Shaping a minibinder against MetE

The surface this binder covers lies on a cobalamin-independent methionine synthase MetE N-terminal domain-containing protein. It takes in a helix bearing a tryptophan and several charged residues, strands that mix arginines with nonpolar side chains, and neighbouring loops. The binder is a helical protein of 64 residues. All structures and binding effects here are computed rather than measured, and may be mistaken.

Target: MIDIQLTGIFPRSNELIKTTWDYEKGKIGKKDLENRIKQDAKHIIELQVKAGFKYTTDGMLLWQDLFRPFIENVDGITSGPLTRWFDNNTFFRKPIINDKLKTKERFIYKYIQTIPLSDKLFWKAILPGPFTFAKLSSNIYYDDFKKLLLDLSQIFKVEVEDLTNKGISFIQFNEPAITWYKLTDKELDFIKDVYKIITDDLNTKTCIHTYFGDASPVLSSLLDYPVDYIGIDFYSTTFEEIKNLSVSKGLLCGCIDARNSFLENPSNIFSFIKDIKEHMEPKDIIISPNCDLEFLPRNIAEKKVVILGNVLRMLEEKL

Starting binder: MKNWSDEQFTEFAKQLVFKLVKDGENEILEKLKEKFPEYDFQENLEELVSNKEFVEYLKKLLKQ

Backbone model:
């Protein structure tokens, strides 16, 4: 099976930017802002439907960054300084963990706008991974990183159960820190145990998506994780380094460059996916951007969604 | 951002300045406002990110 998906926050339209400022300056009410956000989400979903996406996102327009819903809703977390994603020109507020983590109610679904444009359409949620969240947080409460991860795993578990109960059928965990840092086998084994907790009895498709760093040293370990898909950023991971690894699992192939405005040639992507199928023999393939499209020009991001659709049609016709 | 047209970088700068202003107090935004105090970064966003001097200063800040 071959699908196409998005992997993060979509760029805001000029209209949404202006409406956001008008709201913050008191020129319009909250309902006007909510209506603009809904209109933009609808447009992003329509673009995905037209391209042939099975699992869609609302562009994550309610997410100020990947970590922000946790900062806003989890007791024990406050907002820290604006921080760079490693050496990239993309940013997040660093979570500061200053007390025991707990929640009063489910919160992630509030940040997801499901607009039912088609009966064939299913919903994808994109979350931080627990390891990346913990690793990039400033932890001043837990004296043991494993204890922090275990408490996070309980929060993630109840949130993914809630998302599933509310009709989300694909959940992606964004884990760039797994490939950015050099992890030991013991660290990788513990992260695997965290994912066993989170995915226990879960009736939804799951993906761990890695990016920014080279996955080749850790991919064989990740393939044993209790998830349906492993995502790879092919702008940071060289296919030659992993091509001989047989995959009994799904691959999410990040082969649209979210940090370059150059428009990919669909024929080149088609050939690359055929090479992956021939050498690695994955159970299923998802074709995607390597990371968030958020900082691309909006028109370029939209054209890259169209390119994904063109690649999908080529693969369906020639396979 | 290598090989981006001026128009493409202007759109990137718009997304970035939007994020910086929306997030509130941060060192990058403080430096930008100190250098370009004549602009309202919300009301004049389009004019600001089209200013060549602003774009070059932003590029300098992003290189670290």
């Amino acid at each position: 099976m071959i699908d196409i998906q998005l992997t993060g926050i979509f760029p805001r339209s000029n209209e949404l930017i202006k409406t956001t400022w008008d709201y913050e300056k008191g020129k319009i009410g909250k309902k006007d802002l909510e209506n603009r956000i809904k209109q933009d989400a609808k447009h992003i979903i329509e673009l995905q439907v037209k391209a042939g996406f099975k699992y869609t996102t609302d562009g994550m327009l309610l997410w100020q960054d990947l970590f922000r819903p946790f900062i806003e809703n989890v007791d024990g977390i406050t907002s820290g300084p604006l921080t760079r994603w490693f050496d990239n020109n993309t940013f997040f507020r660093k979570p500061i963990i200053n007390d025991k983590l707990k929640t009063k109610e489910r919160f992630i679904y509030k940040y997801i706008q499901t607009i039912p444009l088609s009966d064939k359409l299913f919903w994808k949620a994109i979350l931080p991974g627990p390891f990346t969240f913990a690793k990039l947080s400033s932890n001043i409460y837990y004296d043991d990183f494993k204890k922090l991860l275990l408490d996070l795993s309980q929060i993630f578990k109840v949130e993914v159960e809630d998302l599933t109960n509310k009709g989300i059928s694909f959940i992606q965990f964004n884990e760039p820190a797994i490939t950015w840092y050099k992890l030991t086998d013991k660290e990788l084994d513990f992260i695997k145990d965290v994912y066993k907790i989170i995915t226990d009895d879960l009736n939804t498709k799951t993906c761990i998506h890695t990016y920014f760093g080279d996955a080749s040293p850790v991919l064989s370990s990740l393939l044993d994780y209790p998830v349906d898909y492993i995502g790879i950023d092919f702008y940071s991971t060289t296919f030659e380094e992993i091509k001989n690894l047989s995959v009994s699992k799904g691959l999410l192939c990040g082969c649209i460059d979210a940090r370059n405005s150059f428009l990919e040639n669909p024929s080149n992507i088609f050939s690359f996916i055929k090479d992956i199928k021939e050498h690695m023999e994955p159970k299923d393939i998802i074709i995607s951007p390597n990371c968030d499209l958020e900082f691309l020009p909006r028109n370029i991001a939209e054209k890259k969604v169209v390119i994904l659709g063109n690649v999908l049609r080529m693969l369906e016709e020639k396979l | 951002m290598k090989n981006w047209s001026d128009e493409q970088f202007t759109e990137f700068a718009k997304q970035l300045v939007f994020k910086l202003v929306k997030d509130g107090e941060n060192e990058i935004l403080e430096k930008l406002k100190e250098k370009f105090p004549e602009y309202d970064f919300q009301e004049n966003l389009e004019e600001l990110v089209s200013n060549k001097e602003f774009v070059e200063y932003l590029k300098k800040l992003l290189k670290q």

Each mutant adds swaps to the current lead, the best binder so far.

What happens with F18->Y/V21->I in helix 1 and L62->F in helix 4?

Result: The mutant ranks lower than the starting binder. Y18 and I21 keep the same partners on the target helix, and F62 reaches beyond target N89 to R84 and F91. Binder K14, however, loses its hydrogen bond to target N14 and its contact with I17. No single swap can be blamed.

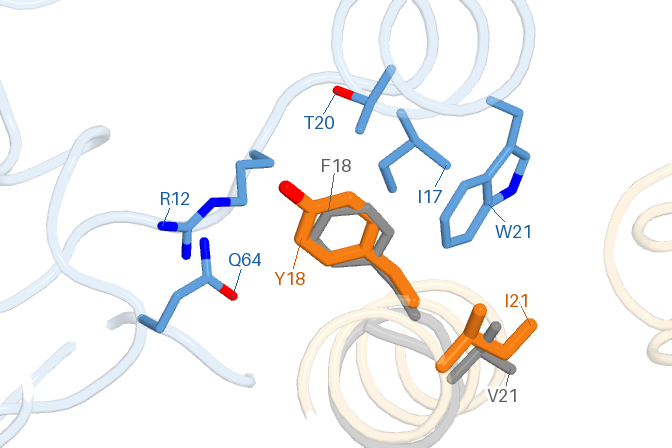
F18->Y/V21->I beside target I17, T20 and W21, with old side chains gray, new ones orange and target residues blue. In every panel, a dashed line is a polar contact in that particular model; the text counts only contacts that most of the models share.

How does L16->I/D23->E, both in helix 1, fare?

Result: The pair is predicted to improve binding and becomes the current lead. Binder D23 has a salt bridge to target R68, whereas the longer glutamate bridges both R68 and R93. Binder position 16 keeps target F295 but gives up F91. The extra charge pairing plausibly helps, though the swaps are not tested apart.

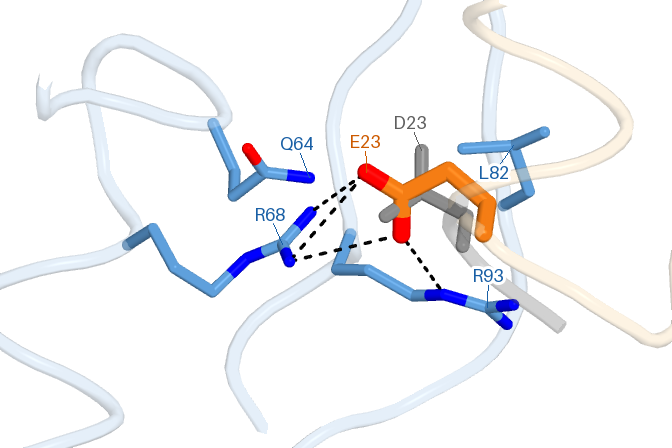
D23->E with target R68, L82 and R93.

What about K2->E in the opening loop and Q8->D in helix 1?

Result: A predicted gain, and both swaps carry forward. Binder K2 only grazes target N260, and E2 has no lasting partner. D8 preserves the glutamine's hydrogen bond to target S261 and also rests against S261 and I300. That closer fit may matter, as may the binder's more negative charge.

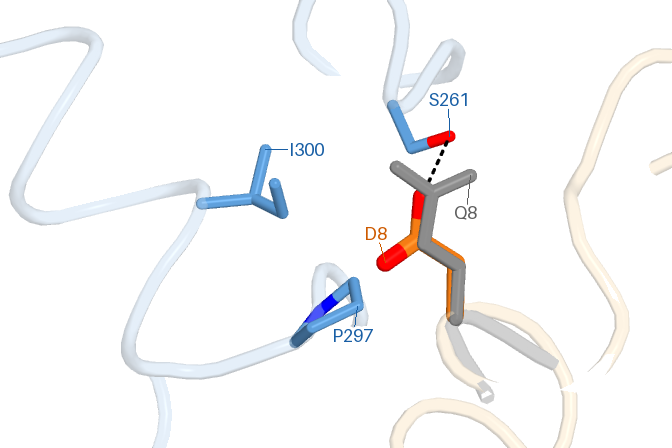
Q8->D with target S261, P297 and I300.

What does K14->Q/F18->L/L62->M do?

Result: It is expected to reduce affinity sharply. Binder F18 spans target R12, I17, T20 and W21, but the smaller leucine misses R12. Nearby, binder Q15 loses target P11 and its hydrogen bond to the R12 backbone. Q14 only brushes target N14, while M62 keeps the leucine's contacts. The likeliest explanation is a loosened helix 1.

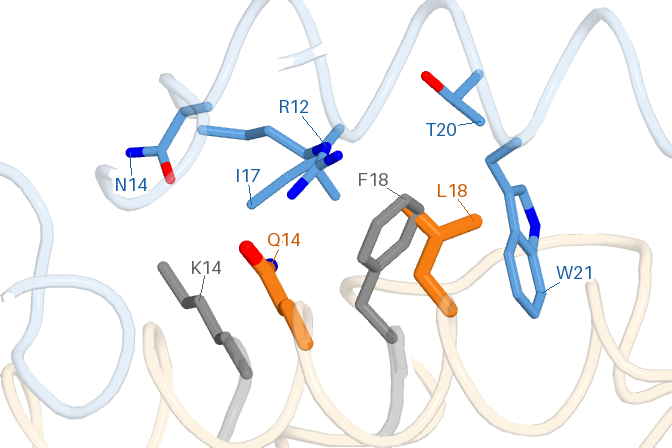
F18->L/K14->Q with target R12, N14, I17 and W21.

How does the binder take E23->Y/N26->I, where helix 1 runs into a loop?

Result: It ranks far lower, and the complex cannot be modelled reliably. In the current lead, E23 pairs with target R68 and R93, and N26 lies against target L82. Tyrosine cannot supply the negative charge those arginines attract, a reasonable explanation, although the loop swap may contribute.

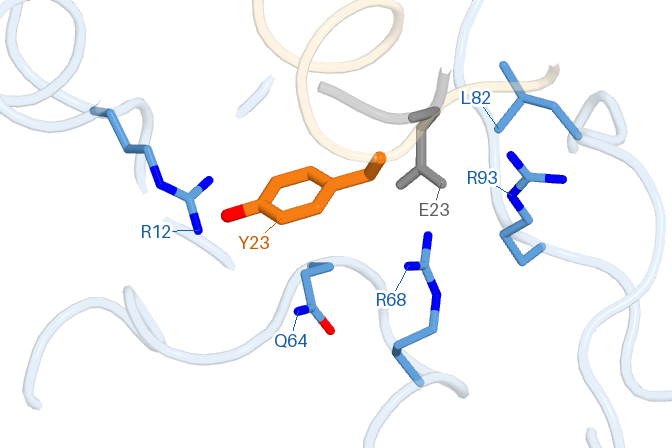
E23->Y with target R68, L82 and R93.

What comes of two aromatic swaps, D8->Y/L62->W?

Result: A large predicted loss. Y8 still touches target S261 and I300 but lacks the aspartate's hydrogen bond. W62 trades a backbone hydrogen bond to target R84 for bonds to N89 and contact with F91. Binder W4 also leaves target L296 and P297, suggesting that the added bulk shifts how the binder sits.

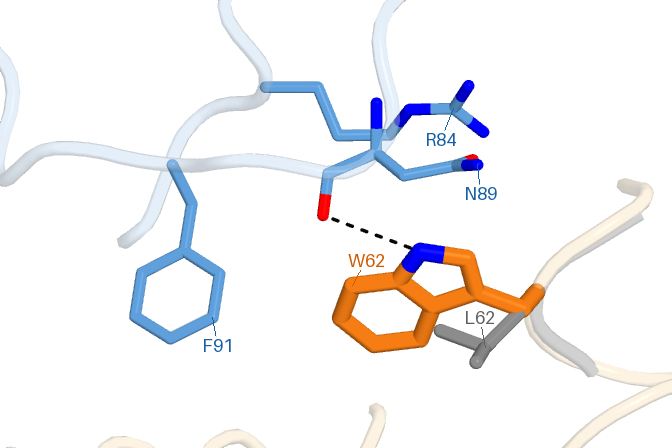
L62->W with target R84, N89 and F91.

Where does K14->F/E43->D, in helix 1 and a later loop, land?

Result: It is predicted to impair binding. F14 adds contact with target I17 to the existing one with N14. Binder E43 forms salt bridges with target K25 and K27, whereas the shorter aspartate reaches only K25. The lost bridge may outweigh whatever the ring adds.

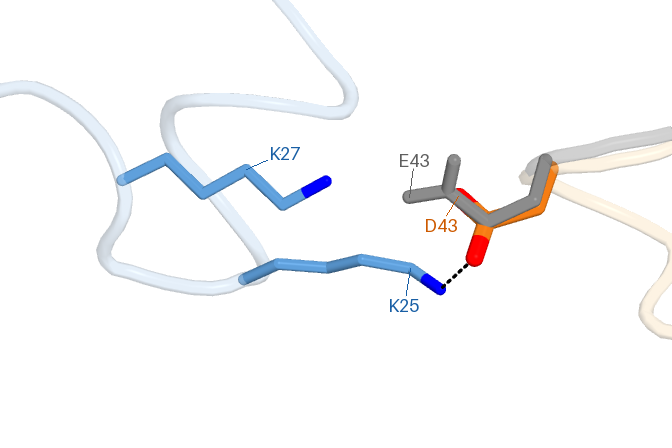
E43->D with target K25 and K27.

What if two side chains each grow by a carbon, with D8->E/N26->Q?

Result: The mutant ranks far below the current lead. E8 retains the hydrogen bond to target S261 and touches P297 instead of I300. Q26 loses the asparagine's hold on target L82, and binder Q15 parts from target P11. These modest shifts do not readily explain so large a drop.

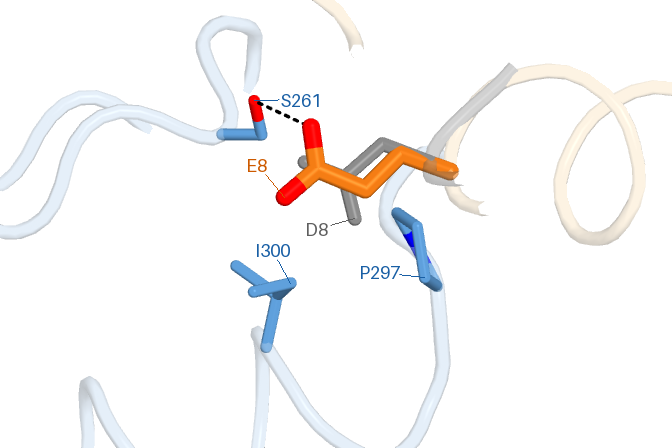
D8->E with target S261, P297 and I300.

How about F12->W in helix 1 with L61->F/L62->D in helix 4?

Result: Predicted binding is about the same, so the current lead stays. W12 meets target F295 as the phenylalanine does. F61 leans on target R84, and D62 forms a salt bridge with target R259. Both positions lose their backbone hydrogen bonds to R84, and binder D40 loses a salt bridge to target K25, so gains and losses may cancel.

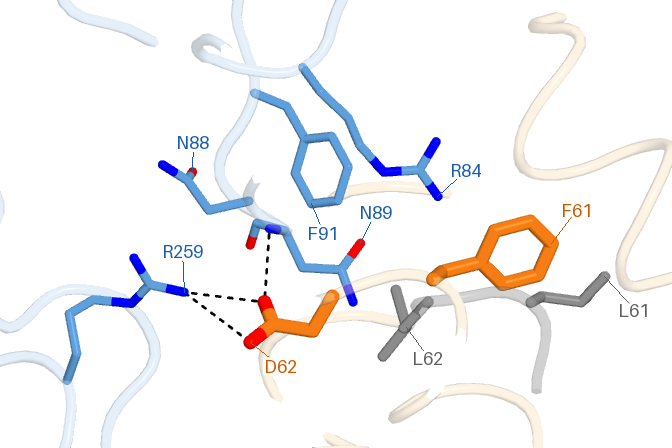
L62->D/L61->F with target R84, N89 and R259.

What follows from L20->E/K22->H/L62->M?

Result: A steep predicted loss, with no dependable placement of the binder. In the current lead, K22 lies along target T20 and W21 and pairs with E24. Histidine is shorter and mostly uncharged, so it probably cannot do both jobs. Binder L20 hardly meets the target, but a charge there could disturb the binder's own fold.

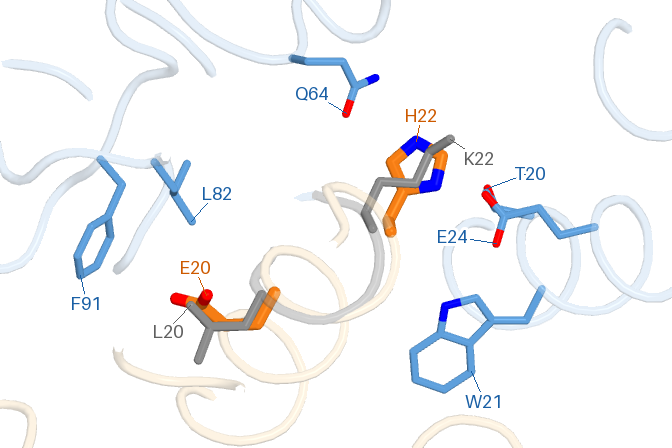
K22->H/L20->E with target T20, W21, E24 and L82.

What is the effect of the loop swaps W4->F/Q42->M together with L45->F in helix 3?

Result: The trio is expected to enhance affinity and becomes the current lead. Binder L45 only skims target I17 and W21, while F45 settles against both. M42 gives up a hydrogen bond to target E24 but lies along W21, E24 and K25. F4 touches target R259 in place of the tryptophan's broader loop contacts. Better nonpolar cover around target W21 is a plausible source of the gain.

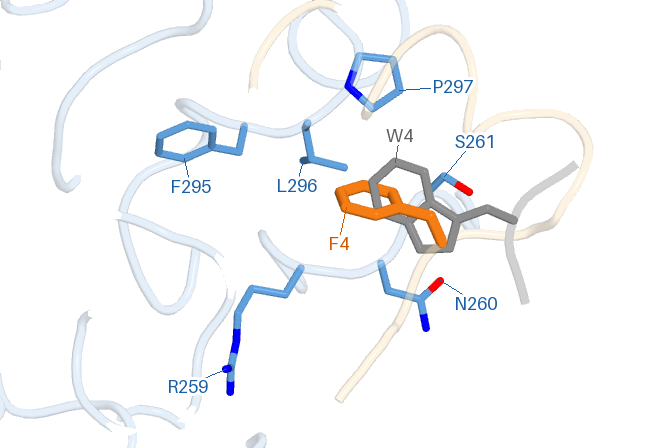
W4->F with target R259, N260, S261 and P297.

How does F12->W/E25->Y compare?

Result: It ranks much lower. Binder position 12 moves from target F295 to P297. In the loop after helix 1, Y25 touches target L82, and the backbone hydrogen bond to R93 disappears. W12 is tolerated in the earlier mutant, which casts suspicion on Y25, but the surrounding sequence differs and the tryptophan sits differently here.

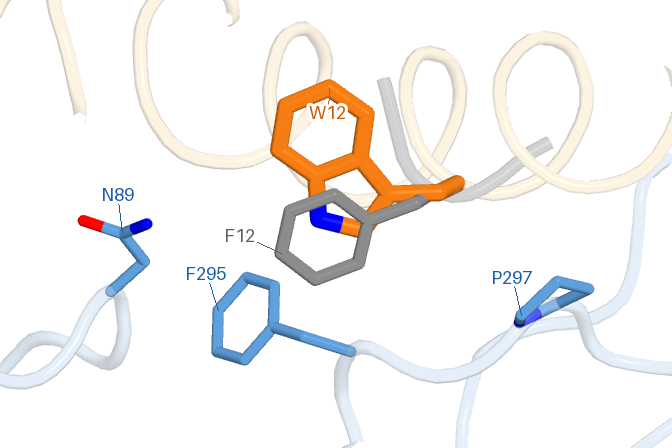
F12->W with target N89, F295 and P297.

What happens with M1->I at the chain's start and E11->S in helix 1?

Result: The ranking is essentially unchanged, and neither swap is kept. Binder M1 has only marginal contacts and I1 no steady ones. S11 touches target P297 just as the glutamate does, so a charge there seems dispensable.

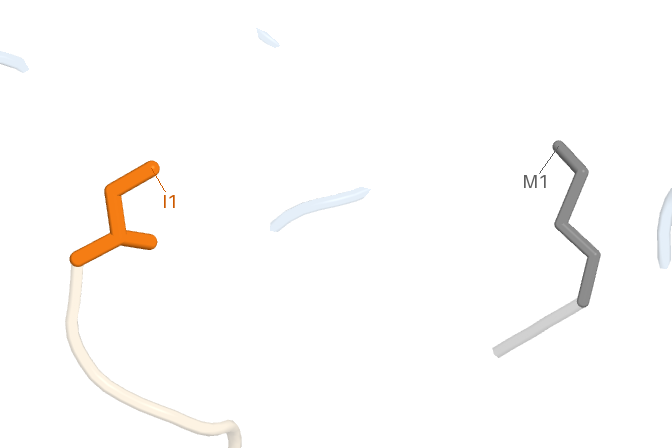
M1->I, with the old binder laid onto the new pose and no target residue near enough to draw.

What do two glutamates in helix 1, D8->E/F12->E, bring?

Result: No clear predicted change, and the current lead stands. E8 has no stable target contact, while E12 leaves target F295, touches P297 and takes over the hydrogen bonding to S261. That handover may compensate for losing the aromatic contact.

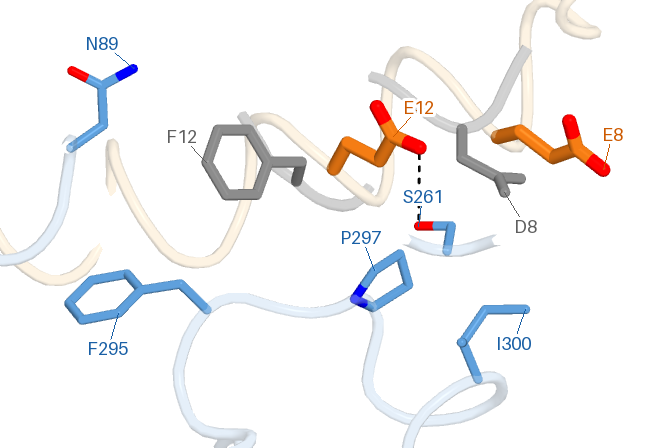
F12->E/D8->E with target S261, F295 and P297.

What if two starting residues return, with I16->L/F45->L?

Result: This is predicted to impair binding severely. L16 touches target F91 instead of F295. L45 loses target W21 and scarcely reaches I17, while binder K14 loses its hydrogen bond to target N14 and its contact with I17. The reversal supports keeping I16 and F45 as a pair without showing which matters more.

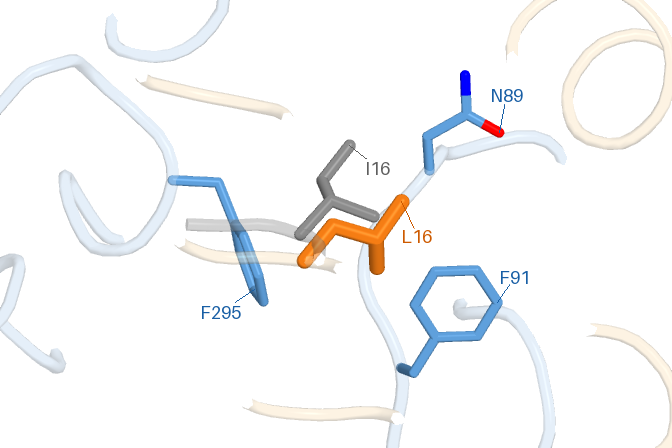
I16->L with target N89, F91 and F295.

The best design overall carries K2->E/W4->F/Q8->D/L16->I/D23->E/Q42->M/L45->F. It ranks far higher than the start, and its interface is predicted with confidence.

Final binder: MENFSDEDFTEFAKQIVFKLVKEGENEILEKLKEKFPEYDFMENFEELVSNKEFVEYLKKLLKQ

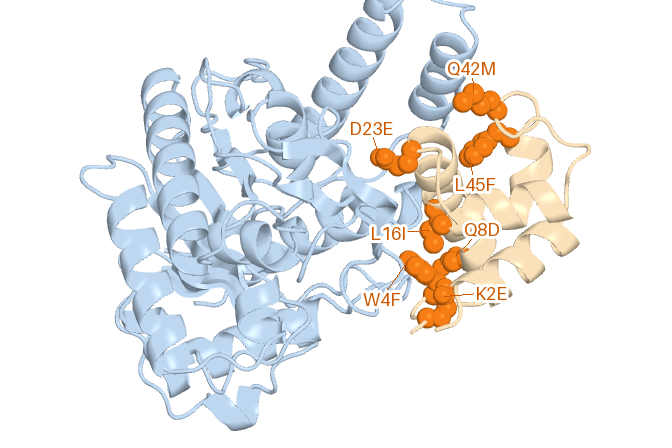
The final complex, with the target pale blue, the binder pale orange and side chains that differ from the start as orange spheres.

For this target, the predictions favor a binder whose first helix carries most of the interface. Target I17 and W21 suit nonpolar cover, supplied by binder F18 and F45, with V21 and M42 alongside. The target's charges suit long, oppositely charged partners: binder E23 for target R68 and R93, binder K22 for target E24, and binder E43 for target K27. Binder I16 against target F295, a hydrogen bond to target S261 and backbone bonds to target R93 complete the pattern.

The predictions disfavor mutants that shrink binder F18 or F45, remove the charge at 22 or 23, shorten E43, or enlarge loop residues 25 and 26. Aromatics at binder positions 8 and 62 also appear only in lower-ranked mutants, whereas positions 1 and 11 look tolerant. Because every mutant combines swaps, each of these preferences remains an inference.